The starting design was a 91-residue minibinder directed at a PhiE125 gp8 family phage protein from Desulfovibrionaceae.

Target sequence: MISIRCIRPATAEPVTLEHVKTHCRVDGSQDDALLMGLISAARQQAEGLIGRVVCESLWDVVVDGGITGPYTFPLSPCTELTEVRVEGNRVDTSRYTFTPSGVSVNERPMLATVTPGSDFPRGNVCMTVKAGWPEVPAPITQWMLVRIGTMYEQREAYAVGHVIGEMPRTFVDALLDPFIIPGGI

Starting binder: SNEEVAERVKEVIREALKEVLEKYKGKIKLLIIVNFLRRGKTPKLQIFVLHFPEEPGLDIEEIAEEIVSKIKKGLTEKIKGYRVSVIPILN

The binder's first strand paired with a target strand, binder Ile32 and Val34 making backbone hydrogen bonds to the stretch from target His162 to Ile164. Binder Phe48, Leu50, Phe52 and Ile89 lay against a target helix, covering it from Ala33 to Gln45. All structures and effects described here were computed, and none was confirmed by experiment. Each mutant carried one or two swaps in the parent sequence, meaning the best binder up to that point.

## Mutant 1: I33L and I87Y

Binder Ile33, in the first strand, rested on target Met151, while binder Ile87, in the third, only grazed target Gln44. Together the swaps gave a large predicted loss. The mutant could not be placed reliably on the target, so no contacts showed which swap was responsible.

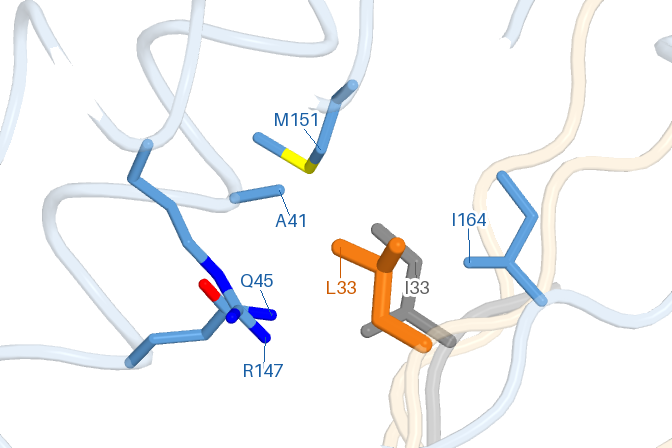
I33L is shown with the old side chain gray, the new one orange, and target residues including Met151 and Ile164 blue. In every panel, a dashed line is a polar contact in that particular model; the text follows the consensus of the predictions, so the two can differ.

## Mutant 2: F52L

In the binder's second strand, Phe52 covered target Ala33 and Leu34. The swap was expected to help and entered the parent sequence. Leucine still met target Leu34, while binder Ile33 reached target Ile164, binder Ile89 reached target Gly37, and binder Asn91 hydrogen-bonded to the backbone of target Ala33. A smaller nonpolar side chain may have let the sheet settle closer.

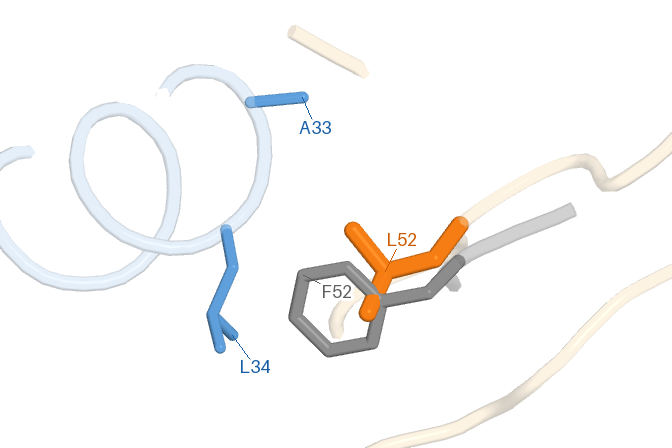
F52L is shown beside target Ala33 and Leu34.

## Mutant 3: A16E and N35F

Binder Ala16, in the first helix, had no lasting target contact, and binder Asn35, in the first strand, brushed target Gln45 and Leu49. A predicted gain followed, and both swaps were kept. Binder Glu16 stayed out of contact, but the new phenylalanine packed against both target residues. Its ring plausibly buried more nonpolar surface than the small amide had, although neither swap was tested alone.

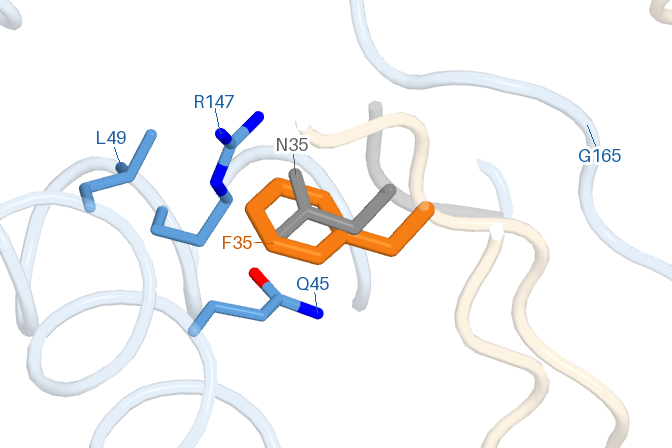
N35F appears with target Gln45, Leu49, Arg147 and Gly165.

## Mutant 4: L31I and L50K

Binder Leu31, in the first strand, touched target His162 and Ile164, while binder Leu50, in the second, sat on target Gly37 and Leu38. This pair was expected to hurt badly and was dropped. No dependable binding arrangement emerged. Burying a charged lysine against the helix was a likely cost, though the branching of isoleucine could also have mattered.

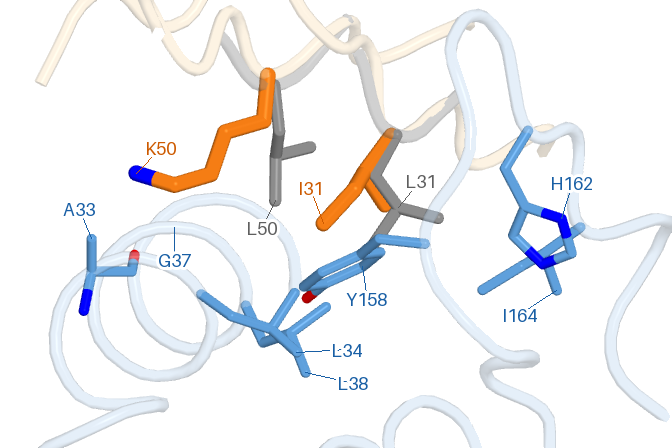
L31I and L50K are overlaid on the parent's pose, near target Gly37, Leu38, His162 and Ile164.

## Mutant 5: R38N and L50H

The binder's loop residue Arg38 formed a salt bridge with target Glu166, and binder Leu50 still lay on target Gly37 and Leu38. The predicted loss was large, leaving the parent sequence unchanged. The mutant's placement was uncertain, perhaps because it both gave up a charge pair and brought a polar ring to a nonpolar patch.

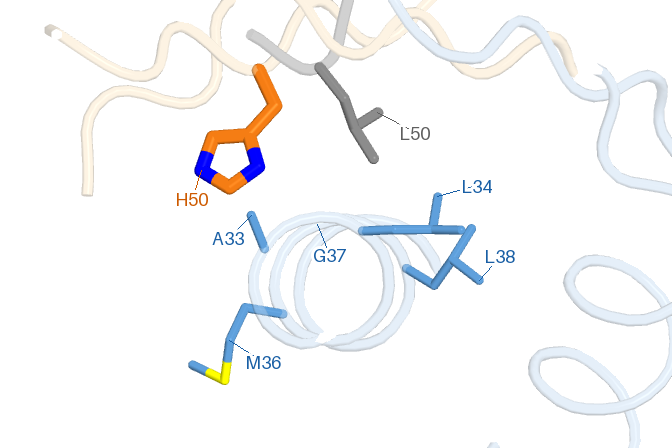
L50H is shown with target helix residues including Gly37 and Leu38.

## Mutant 6: L50Q

Here only binder Leu50, the partner of target Gly37 and Leu38, was replaced. Glutamine was expected to hurt severely and was not kept. No convincing complex formed in the prediction. Glycine leaves a shallow hollow on a helix that leucine can fill, whereas a polar group there would probably shed water without finding hydrogen-bond partners. That reading also fitted the lysine and histidine mutants.

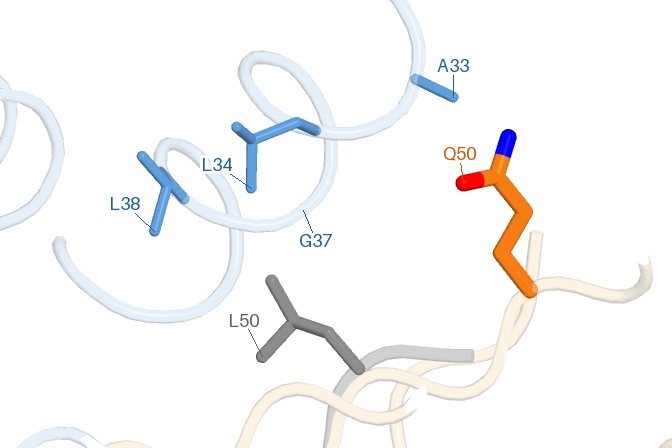
L50Q is overlaid on the parent's pose beside target Ala33, Leu34, Gly37 and Leu38.

## Mutant 7: R39D and L52Y

From its loop, binder Arg39 hydrogen-bonded to the backbone of target Leu49 and Ile181 and leaned on target Ile180. Binder Leu52 touched target Ala33 and Leu34. A large predicted loss ruled out the pair, and the binder's position was unresolved. Aspartate cannot donate hydrogen bonds as arginine does, and tyrosine restored aromatic bulk, so either could have contributed.

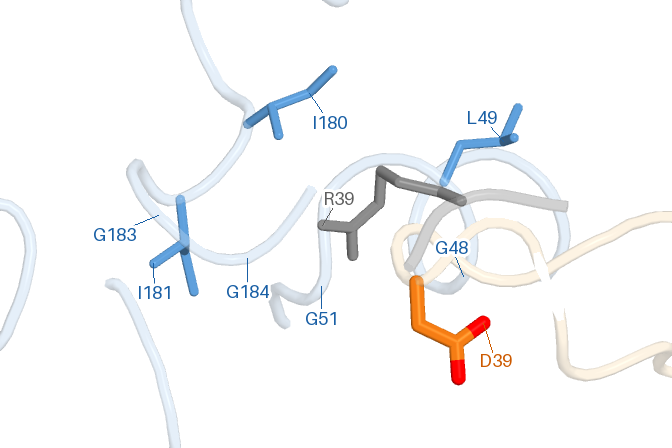
R39D appears among target residues including Leu49, Ile180 and Ile181.

## Mutant 8: V34T

Binder Val34, in the first strand, paired through its backbone with target Ile164. The swap brought a large predicted loss and was discarded. Threonine hydrogen-bonded to target Arg147 instead, and the binder shifted. New contacts formed at target Gly48 and Leu49, but binder Ile32 lost its backbone bond to target His162, and binder Ile33 left target Met151. Since threonine and valine are similar in shape, the hydroxyl probably favored a competing arrangement at the expense of strand pairing.

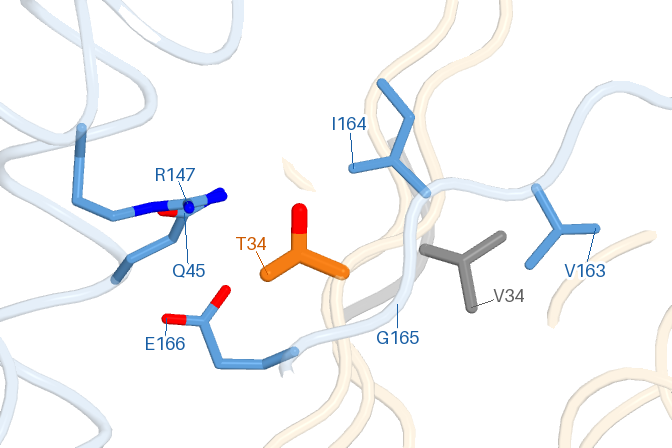
V34T is shown with target residues including Arg147 and Ile164.

## Mutant 9: L30K and N91F

Binder Leu30, in the first strand, shared a backbone hydrogen bond with target His162. The binder's terminal Asn91 bonded to the backbone of target Ala33 and touched target Met36. Changing both was expected to hurt greatly, so the parent sequence stood. No trustworthy placement was found. Phenylalanine's lack of a hydrogen-bonding side chain offered one possible reason.

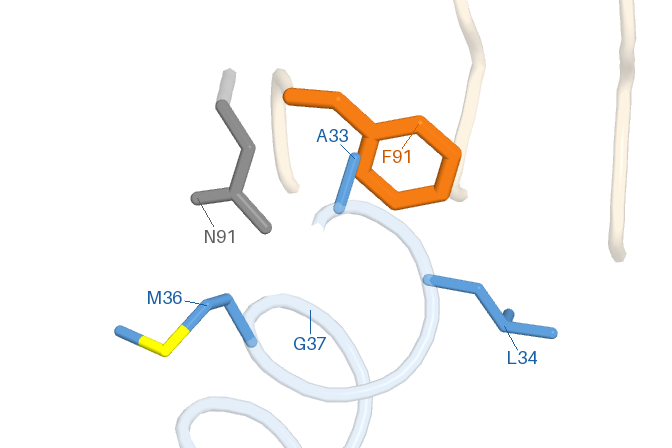
N91F appears beside target Ala33, Leu34, Met36 and Gly37.

## Mutant 10: L30H and N91T

These swaps again replaced binder Leu30, paired with target His162, and binder Asn91, against target Ala33 and Met36. The result was a large predicted loss, and neither was retained. Histidine held no stable contact, and threonine merely rested on target Ala33. The binder moved, giving its Phe35 and Phe36 new partners but breaking backbone bonds to target His162 and Ile164. That lost pairing was a likely cost, whichever swap caused it.

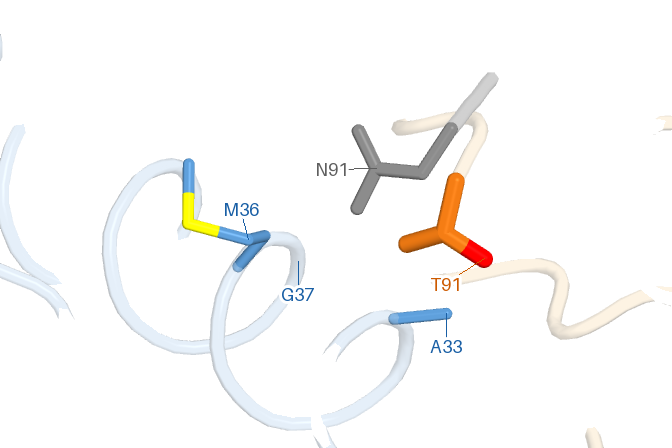
N91T is shown with target Ala33, Met36 and Gly37.

## Mutant 11: F35N and R39K

Binder Phe35 lay across target Gln45 and Leu49, while binder Arg39 engaged target Leu49, Ile180 and Ile181. The combination was expected to hurt considerably and was set aside. Asparagine only skimmed target Gln45, and lysine found no regular partner despite keeping the positive charge. Binder Ile89 regained target Gly37, apparently too little to offset two weakened sites.

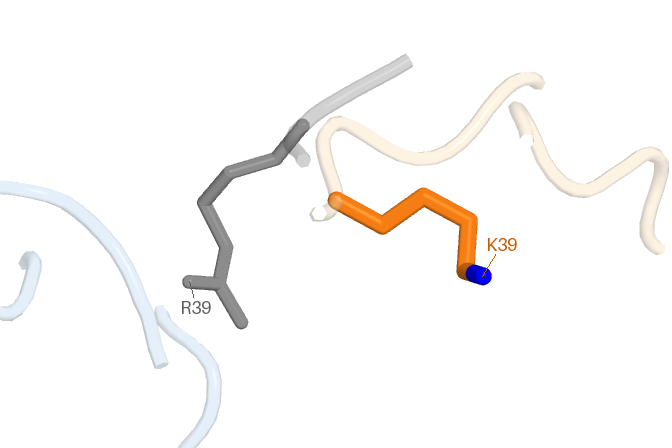
R39K is shown with the parent laid onto the mutant's pose and no target residue near enough to draw.

## Mutant 12: L21T and K41R

Binder Leu21, in the first helix, touched target Val160, whereas the binder's loop residue Lys41 had no consistent partner. This mutant gave a predicted gain and became the parent sequence. Threonine still touched target Val160 and arginine remained unengaged, so the contacts did not explain the improvement.

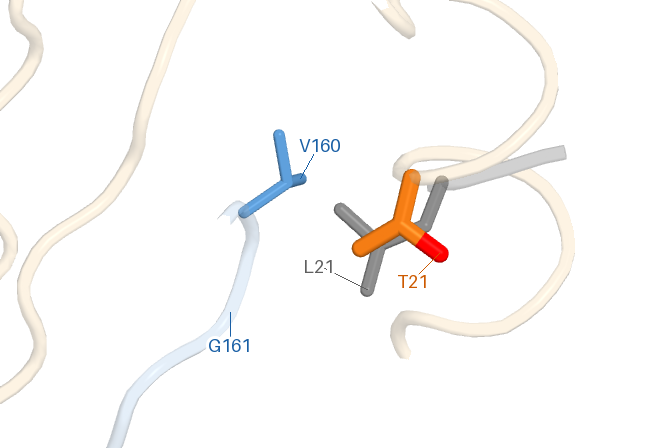
L21T appears next to target Val160 and Gly161.

## Mutant 13: I32F and I33Y

In the first strand, binder Ile32 now lightly touched target Gly161, His162 and Ile164, and binder Ile33 rested on target Met151. The two aromatic swaps produced a large predicted loss and were rejected. Phenylalanine reached target Val160, while tyrosine met target Leu38, Met151 and Ile164 and hydrogen-bonded to that methionine's backbone. However, binder Phe35, Leu37 and Asn91 lost their packing against target Leu49, Gly48 and Met36, respectively. The larger rings may have gained local contacts by disturbing the wider fit.

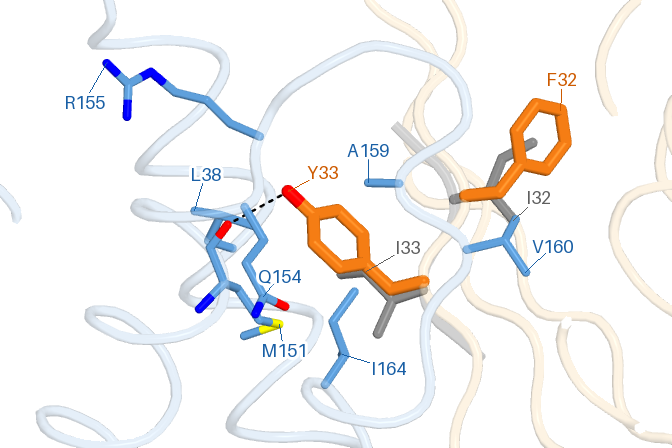
I32F and I33Y are shown among target residues including Leu38, Met151, Val160 and Ile164.

## Mutant 14: R39E and L52F

Binder Arg39 lay against target Ile180, and binder Leu52 against target Ala33 and Leu34. These swaps were expected to hurt substantially and went no further. Glutamate only grazed target Gly184 and Ile185, phenylalanine kept just target Leu34, and binder Asn91 lost its packing on target Met36. Undoing the helpful F52L probably contributed, and the charge reversal may have added to the cost.

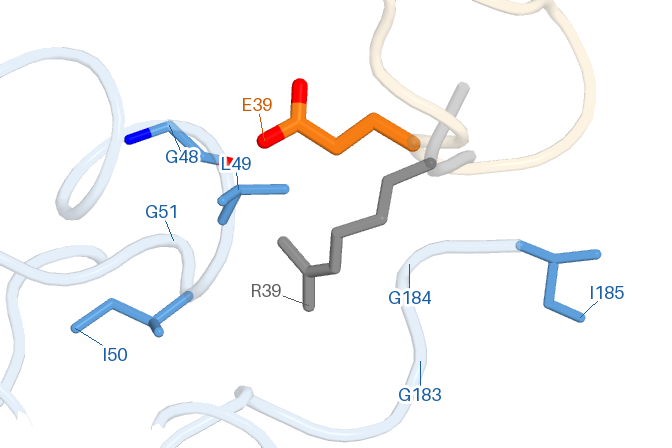
R39E appears with target residues including Leu49, Gly184 and Ile185.

## Mutant 15: T21M and R39I

Binder Thr21 contacted target Val160, and binder Arg39 contacted target Ile180. With a large predicted loss, the mutant did not replace the parent sequence. Its position on the target was too uncertain to interpret, although isoleucine may have lacked the reach and polar tip that suited arginine to this loop.

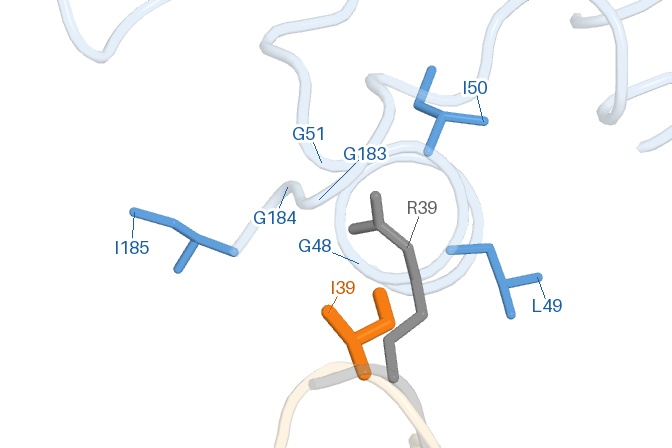
R39I is overlaid on the parent's pose near target Gly48 to Gly51 and Gly183 to Ile185.

## Mutant 16: F36Y and L52R

Binder Phe36, in the first strand, leaned on target Glu166, while binder Leu52 covered target Ala33 and Leu34. The pair was expected to hurt heavily and was not adopted. No well-defined complex resulted. A long, charged arginine seemed poorly suited to that nonpolar patch, but the effect of tyrosine's hydroxyl could not be separated from it.

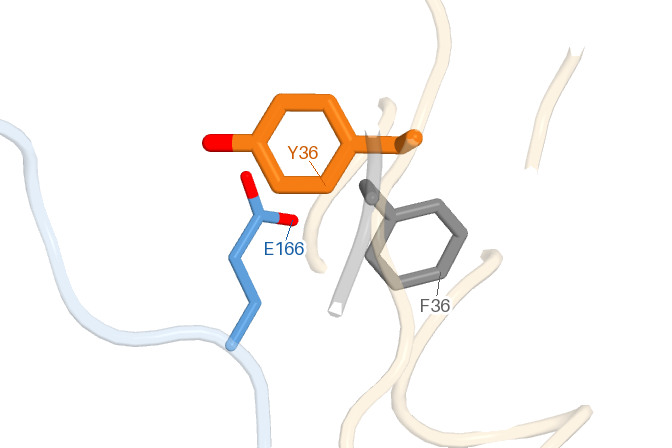
F36Y is overlaid on the parent's pose beside target Glu166.

## The final design

The best design was mutant 12, which carried A16E, L21T, N35F, K41R and F52L. It represented a large predicted gain over the start, with a confidently modelled interface.

Final binder: SNEEVAERVKEVIREELKEVTEKYKGKIKLLIIVFFLRRGRTPKLQIFVLHLPEEPGLDIEEIAEEIVSKIKKGLTEKIKGYRVSVIPILN

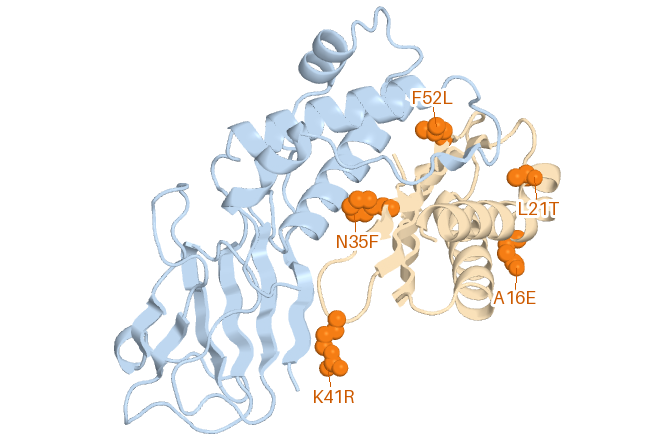
The whole final complex is shown with the target pale blue, the binder pale orange and the swapped side chains as orange spheres.

The predictions favored a binder sheet that laid nonpolar side chains along the target helix. Single swaps gave the clearest evidence: leucine outdid glutamine at binder position 50, over target Gly37 and Leu38, and outdid phenylalanine at binder position 52, over target Ala33 and Leu34. Binder Phe48, Ile89 and Leu37 extended this surface, as did Phe35, whose support came only from paired swaps.

Along the neighboring target strand, the predictions favored keeping binder Val34, with Ile33 against target Met151. They also favored designs retaining binder Arg38 opposite target Glu166, binder Arg39 beside target Ile180 and binder Asn91 near target Met36, though these three were never changed alone.

The changes to avoid were polar groups at binder positions 34 and 50 and extra bulk at 52. With less certainty, so were aromatic rings at binder positions 32 and 33 together and replacements for binder Arg39, every one of which accompanied a large predicted loss.